# A nanobody against a MarR-type protein, one side chain at a time

The nanobody covered two patches on its target, an HTH marR-type domain-containing protein from Actinomycetes. One ran along a helix from acidic side chains to small nonpolar ones and into the loop beyond. The other was a helical patch presenting a phenylalanine and an arginine.

Target sequence: MASILLAMNDAPTDYLSLDSQLCFSIYRASRAVVRSYRPLLDELGLTYPQYLVMLVLWEADEPVPLKFIDSRLGLDSGTLTPLLKRLEKQGFVERRRDPADERRTLASLTADGDALRSRAECIPEAMAEAYEKLGLDLVEFKESLDVLAATPVDVELPWPSEEDFVR

Starting nanobody: EVQLVESGGGLVQAGGSLRLSCAASGSFSGTIVSGWYRQAPGKQRVVVASIGARGLAVYSNSVKGRFTISRDNAKNTVYLQMNSLKPEDTAVYYCWLFTRLGQRYWGQGTQVTVSS

Co-folded model of the target and the binder:
Amino acid sequence: MASILLAMNDAPTDYLSLDSQLCFSIYRASRAVVRSYRPLLDELGLTYPQYLVMLVLWEADEPVPLKFIDSRLGLDSGTLTPLLKRLEKQGFVERRRDPADERRTLASLTADGDALRSRAECIPEAMAEAYEKLGLDLVEFKESLDVLAATPVDVELPWPSEEDFVR
Amino acid sequence: EVQLVESGGGLVQAGGSLRLSCAASGSFSGTIVSGWYRQAPGKQRVVVASIGARGLAVYSNSVKGRFTISRDNAKNTVYLQMNSLKPEDTAVYYCWLFTRLGQRYWGQGTQVTVSS
């Protein structure tokens, strides 16, 4: 075994080199994938984060607490609330108090938001088709990403103590 | 709401084997990833193994080749087969799972003690 950083370089190298960073490869791939969705999502009037919110709501097929959406997408409330406000202004989503707990807000689809589902159904298939041409095993690749994202990784570094810094 | 119950821990001599089980009960939409971590006395928790929905397994270097994680989706159960156990494997072993709804659940832990 060499670390992935070592495997990406043929010679002893600077471990801080950008080209050897797994995290940058993931970051760059993520942005490239999101960009690929843009022409398709423009036809629906959605940004990519808005599309993810709609996917959650279409799957739920009932009003859900905002925290449910946050958990599903790994977002915080500071990110979700503006997305929902824009979707509400566009007429796709509505928000109301949870009748069982007035401290909570529920999000649900409007008739227009629900109807948008059928127009969106082709997007995942089209993207899967495009990515199959890359020669990647998409099922295995997705599973690897899911394991990476879900597995808790607690790294403790040998940082110098405050006492060491005074030296 | 999901409950995780670990079993199979105990005391074993070095070189021995144990099989841990973690059964999930309750209502949930399904598991994307599950796994095990362990915590030795006075140490931080460390990930031992993870397994994806289709069986892709990943192991820490300290257990690779000795431990095998598997899952039985019909029983909502994940297993950790631990072979060639060493005193360094002594820890409380916790299972965890990550659901399709983005929820994480943790078990109560099961003690594994490996005597020399």

Every structure and outcome here reflects a computer model's judgment of the interface, and none was measured at the bench. Residues are numbered sequentially along each chain, without an antibody numbering scheme.

At the start, the nanobody's CDR2 loop gripped target Glu143, CDR1 lay against Asp146, Val147 and Ala150, and CDR3 stretched from Ala150 and Pro152 to Phe68 and Arg72. Each variant was built on the current lead, the best design up to that point, and compared with it. Mutated positions always belong to the nanobody.

## The CDR loops along the Glu143 helix and at Arg72

Changing Val58 to Tyr together with Arg100 to Asn was predicted to destabilize the complex severely. Val58 in CDR2 had only grazed target Val147, while Arg100 in CDR3 had made a backbone hydrogen bond to target Arg72. The variant had no reliable binding pose, so its contacts could not be read, and neither mutation could be singled out. The starting design remained the lead.

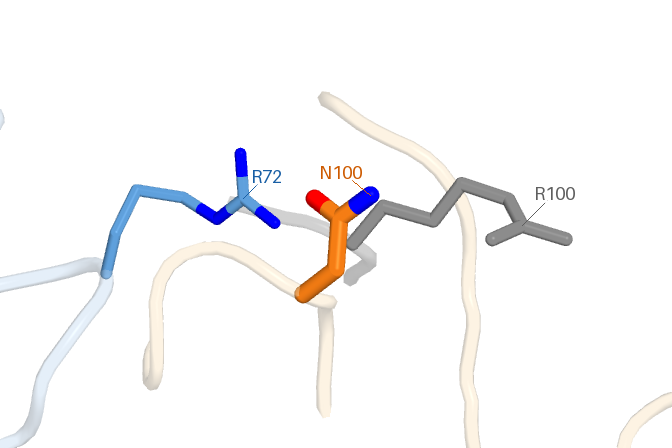
Arg100 to Asn near target Arg72, with the old side chain in gray, the new one in orange and the target in blue. Dashes in these pictures mark polar contacts in a single prediction; the text goes by what most predictions agree on, which may be fewer bonds.

Gly55 to Tyr was predicted to destabilize the complex and was dropped. This CDR2 glycine had hydrogen bonded to target Glu143 through its backbone, and with tyrosine the model could not place the nanobody with confidence. Glycine allows backbone angles that other residues find costly, so the turn may have depended on it.

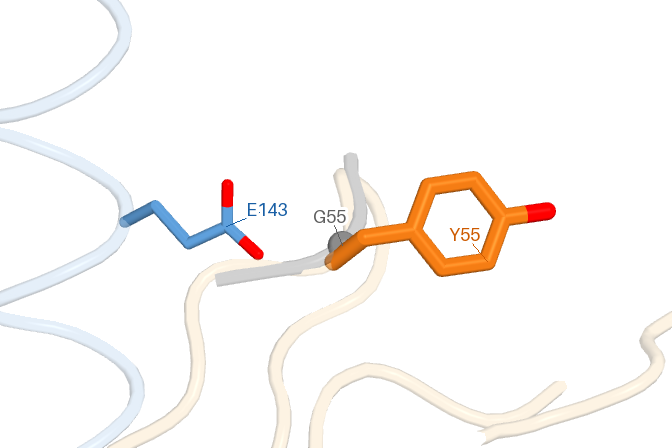
Gly55 to Tyr beside target Glu143.

For Ser50 to Ile combined with Trp96 to Glu, the prediction was a far less stable complex. Ser50 in CDR2 had hydrogen bonded to target Thr151, and Trp96 in CDR3 had rested against Ala150, Thr151 and Pro152. No dependable pose emerged. Isoleucine has no hydroxyl to offer, and glutamate would bring charge to a largely nonpolar patch, so either could have been responsible. Neither was kept.

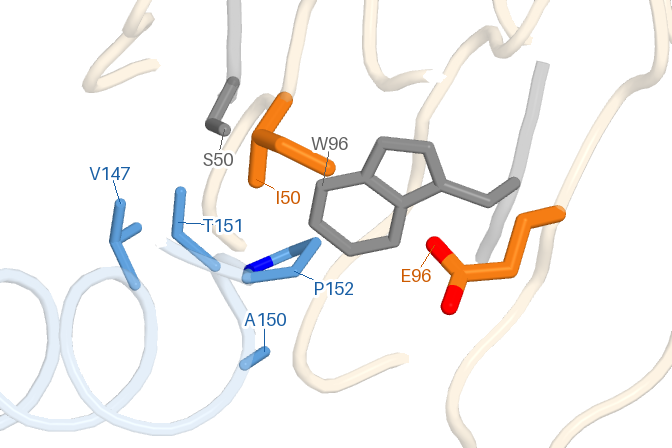
Trp96 to Glu and Ser50 to Ile, with target Val147, Ala150, Thr151 and Pro152.

Val33 to Tyr was predicted to destabilize the complex heavily and was discarded. The CDR1 valine had nestled against target Asp146, Val147 and Ala150, whereas the variant's placement was uncertain. A compact side chain lying directly on a helix probably left little room for anything longer.

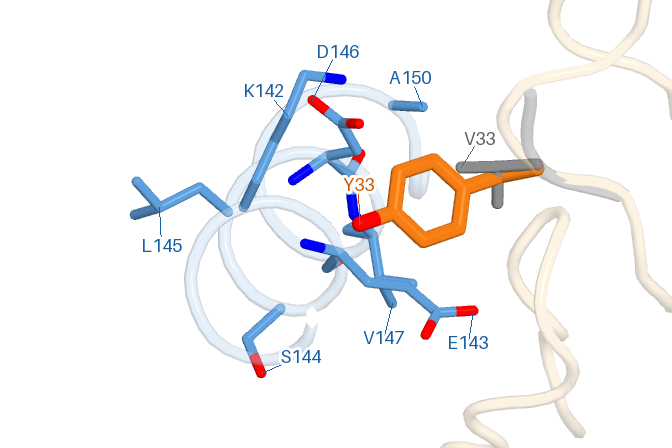
Val33 to Tyr, laid onto the earlier design's pose, along the target stretch from Lys142 to Ala150.

Pairing Ser50 to Asn with Gly102 to Leu lowered the predicted stability, and the lead stayed unchanged. The mutations replaced the serine that bonded to target Thr151 and a CDR3 glycine that just brushed target Ser71. With no trustworthy pose and two changes at once, the cause remained open.

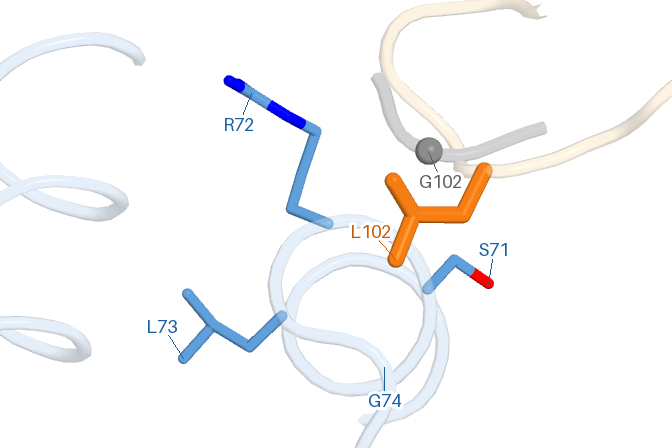
Gly102 to Leu near target Ser71, Arg72, Leu73 and Gly74.

Gly52 to Ala was predicted to stabilize the complex, and this variant became the current lead. The CDR2 glycine had hardly reached target Glu143 and Val147, but alanine's methyl group settled against Glu143, plausibly filling a small gap.

Contacts shifted elsewhere too. The nanobody's Arg100 now leaned on Arg72, Leu101 reached Ser71, and Arg104 moved its nonpolar contact from Ala150 to Pro152. Trp96 lost touch with Pro152, and Ser50 lost its hydrogen bond to Thr151, which suggested that this bond was dispensable.

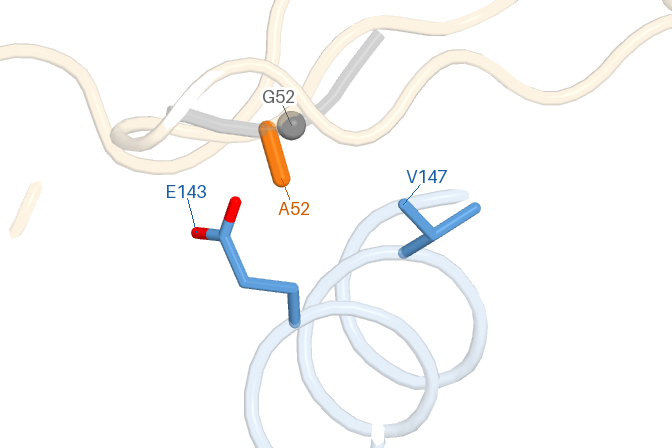
Gly52 to Ala with target Glu143 and Val147.

## The Phe68 patch and the turn around Glu143

With Leu101 to Phe, the complex was predicted to be more stable, and the mutation joined Ala52 in the lead. Both side chains at this CDR3 position touched target Phe68, Ser71 and Arg72, so the benefit did not come from new partners. A flat aromatic ring may simply have fitted better beside another ring and the long side chain of an arginine.

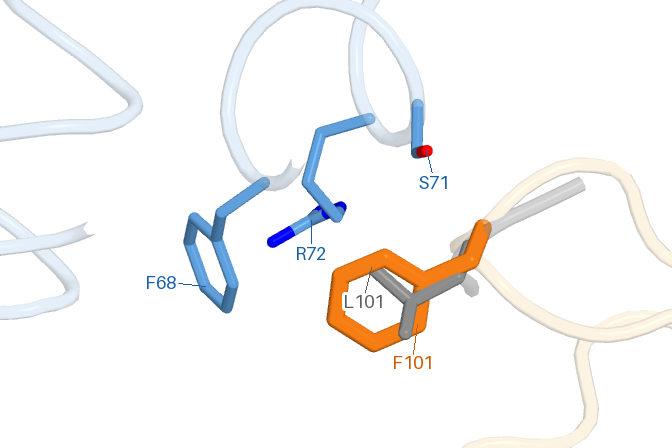
Leu101 to Phe against target Phe68, Ser71 and Arg72.

Ala53 to Ser left the predicted stability about where it was and was not adopted. The backbone hydrogen bond to target Glu143 persisted, and the new hydroxyl added its own bond to that glutamate. Polar groups give up bonds to water when they pair, which may explain why the addition brought no clear gain.

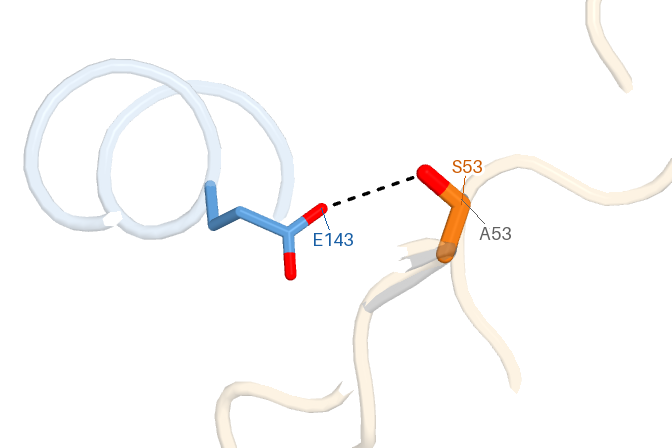
Ala53 to Ser beside target Glu143.

Leu56 to Phe also made little predicted difference, so the lead kept leucine. The ring preserved this CDR2 position's backbone bond to target Glu143 and its contacts with Glu143 and Ser144, and it extended to Glu140. Meanwhile the nanobody's Trp96 gained contact with Thr151 and its Val58 drew away from Val147. The gains and the loss may have offset each other.

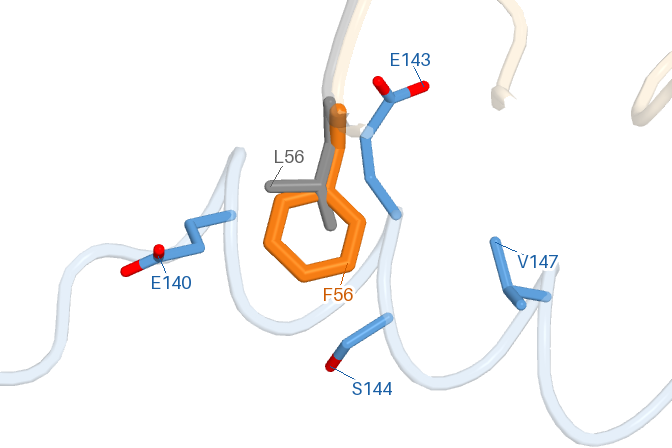
Leu56 to Phe with target Glu140, Glu143, Ser144 and Val147.

## Along the helix to Ala150 and Pro152

Phe98 to Val was predicted to destabilize the complex and was set aside. Valine at this CDR3 position still touched target Ala150, as phenylalanine had, but the nanobody's Arg104 lost its contact with Pro152. The ring probably covered the alanine more fully and may have supported neighboring side chains.

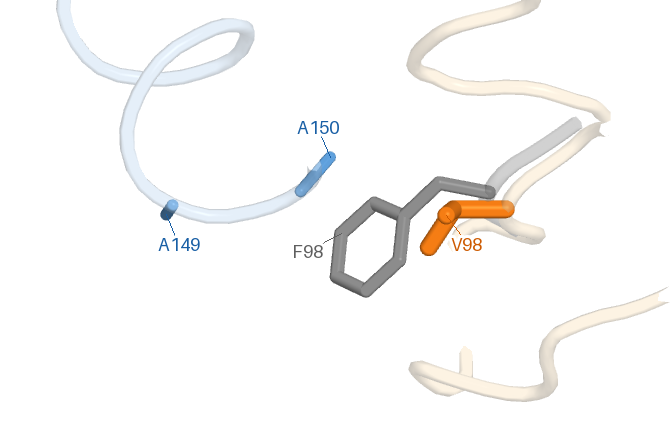
Phe98 to Val near target Ala149 and Ala150.

A large loss of predicted stability followed Ala52 to Tyr, and alanine stayed in the lead. Where the methyl group had fitted against target Glu143, tyrosine left the model without a convincing arrangement of the two proteins. Taken with the earlier glycine, this suggested a space big enough for a methyl group but much too small for a ring.

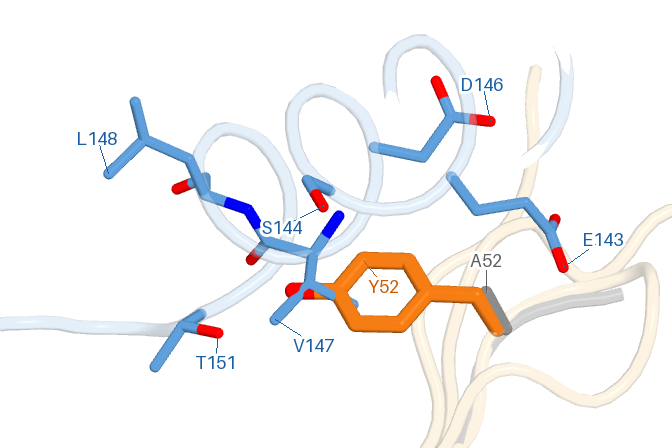
Ala52 to Tyr, laid onto the earlier design's pose, among target Glu143, Ser144, Asp146, Val147, Leu148 and Thr151.

Arg104 to Tyr was predicted to be roughly neutral, leaving the lead as it was. This CDR3 arginine had hydrogen bonded to the backbone of target Ala149 and Ala150 and touched Pro152. Tyrosine kept the Ala150 bond, gave up the one to Ala149, and lay against both Ala150 and Pro152. It looked like an even exchange of polar for nonpolar contact, with no apparent need for a positive charge.

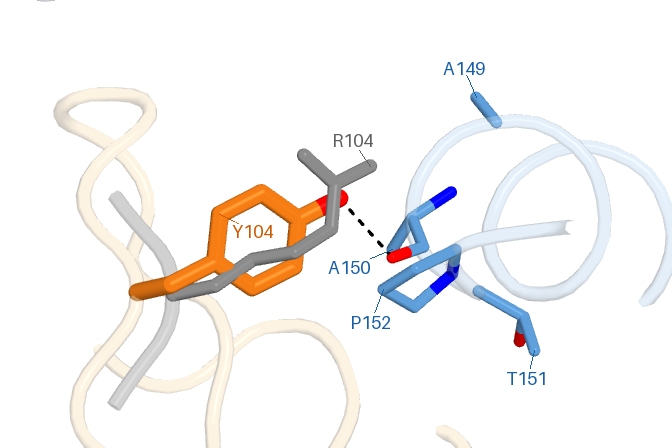
Arg104 to Tyr with target Ala149, Ala150, Thr151 and Pro152.

Phe98 to Tyr scarcely changed the predicted stability and was not carried forward. Either ring rested on target Ala150. A salt bridge appeared elsewhere, between the nanobody's Arg45 and target Asp154, without an overall benefit. Set beside the valine result, this suggested that the ring mattered and the hydroxyl was merely tolerated.

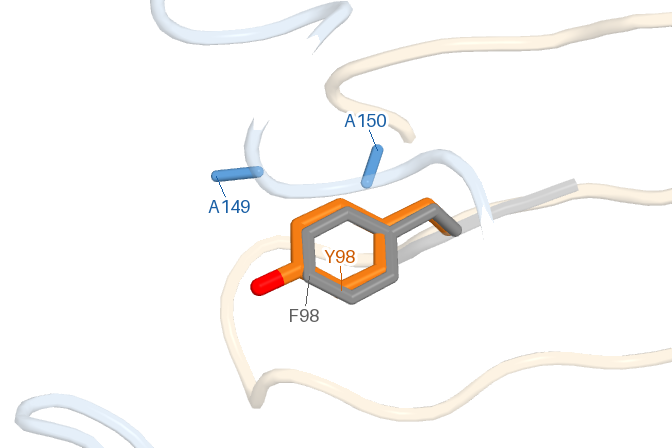
Phe98 to Tyr near target Ala149 and Ala150.

Val33 to Met was predicted to leave the complex much less stable and was rejected. Valine's fit against target Asp146, Val147 and Ala150 gave way to a pose too uncertain to interpret. Methionine is nonpolar and flexible, yet it fared poorly, as tyrosine had. The position seemed to need a short side chain as well as a greasy one.

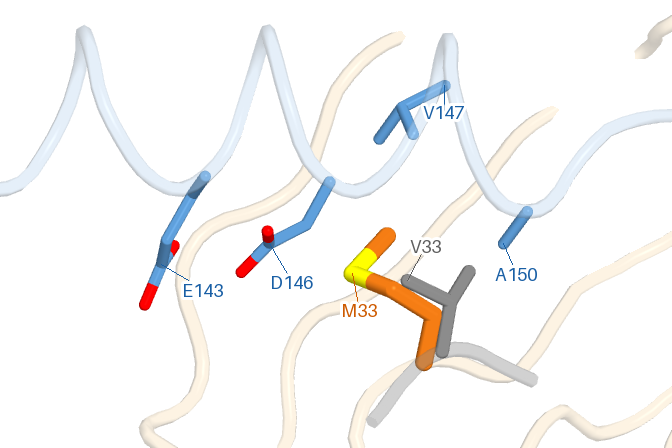
Val33 to Met with target Glu143, Asp146, Val147 and Ala150.

## CDR3 and the backbone from Ser71 to Gly74

Together, Gly102 to Asn and Arg104 to Tyr were predicted to stabilize the complex, and both entered the current lead. Where glycine had only skimmed target Ser71, asparagine hydrogen bonded to the backbone of Ser71 and Arg72 and touched Gly74. Tyr104 again bonded to the Ala150 backbone and lay against Ala150 and Pro152, giving up arginine's bond to Ala149.

Because Arg104 to Tyr alone had been neutral in the same lead, Asn102 was the likely source of the gain, though the two may have cooperated. Backbone carbonyls at the end of a helix lack their usual partners, and an amide is well suited to cap them.

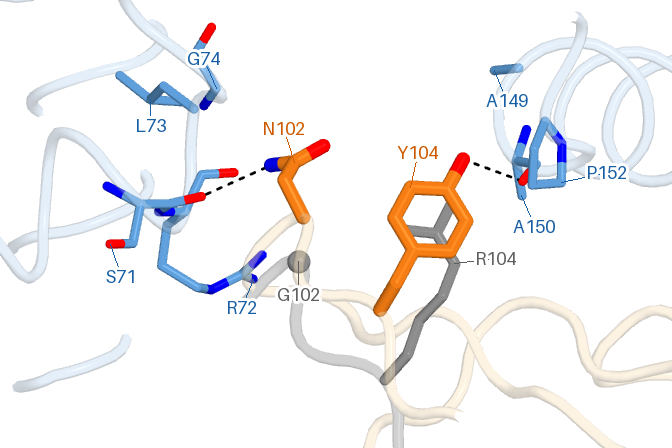
Gly102 to Asn and Arg104 to Tyr, with target Ser71 to Gly74, Ala149, Ala150 and Pro152.

Asn102 to Asp was predicted to destabilize the complex, so asparagine was retained. The hydrogen bonds to the target's Ser71 and Arg72 backbone disappeared, leaving only faint contact with Ser71 and Gly74. Aspartate has nearly the same shape, but its charged carboxylate cannot donate a hydrogen bond and would be repelled by carbonyl oxygens. That pointed to the amide's donor group as the useful feature.

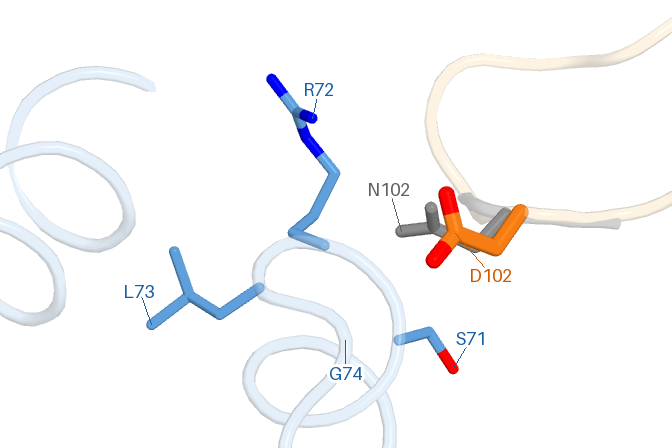
Asn102 to Asp near target Ser71, Arg72, Leu73 and Gly74.

## What this target wants from a binder

The best design overall carried Gly52 to Ala, Leu101 to Phe, Gly102 to Asn and Arg104 to Tyr. It was predicted to form a far more stable complex than the starting nanobody, with a confidently modelled interface.

Final nanobody: EVQLVESGGGLVQAGGSLRLSCAASGSFSGTIVSGWYRQAPGKQRVVVASIAARGLAVYSNSVKGRFTISRDNAKNTVYLQMNSLKPEDTAVYYCWLFTRFNQYYWGQGTQVTVSS

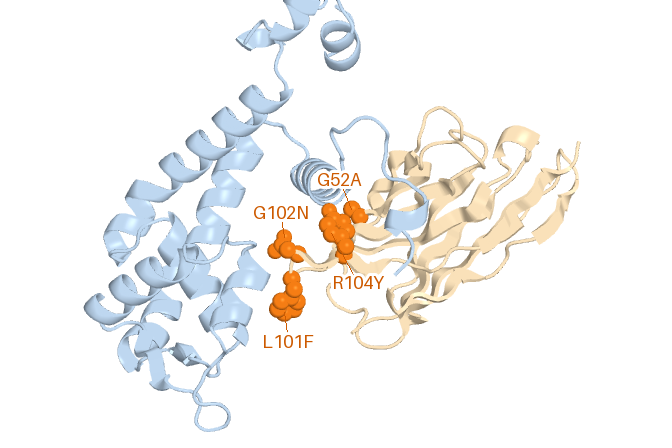
The whole final complex, with the target in pale blue, the nanobody in pale orange and the side chains that differ from the start as orange spheres.

Along the target helix from Glu143 to Ala150, the predictions favored compact side chains on the nanobody: valine at 33, alanine at 52 and glycine at 55. These sat in or beside a CDR2 turn whose backbone, from 53 to 56, held Glu143. Serine at 53 and phenylalanine at 56 were tolerated without improving on the lead.

Around target Ala150 and Pro152, they favored broad side chains, with phenylalanine or tyrosine at 98 and arginine or tyrosine at 104. Trp96 and Trp106 also covered this end, though neither was tested alone.

At the other patch, they favored an aromatic ring at 101 against target Phe68 and Arg72, and a neutral hydrogen bond donor at 102 for the end of the helix. Arg100, also never tested alone, formed a salt bridge with target Glu59 in the final model, despite lying near the like charge of Arg72.

The predictions argued against longer side chains at 33, bulky rings at 52 or 55, trading the ring at 98 for a small side chain, and placing a negative charge at 102.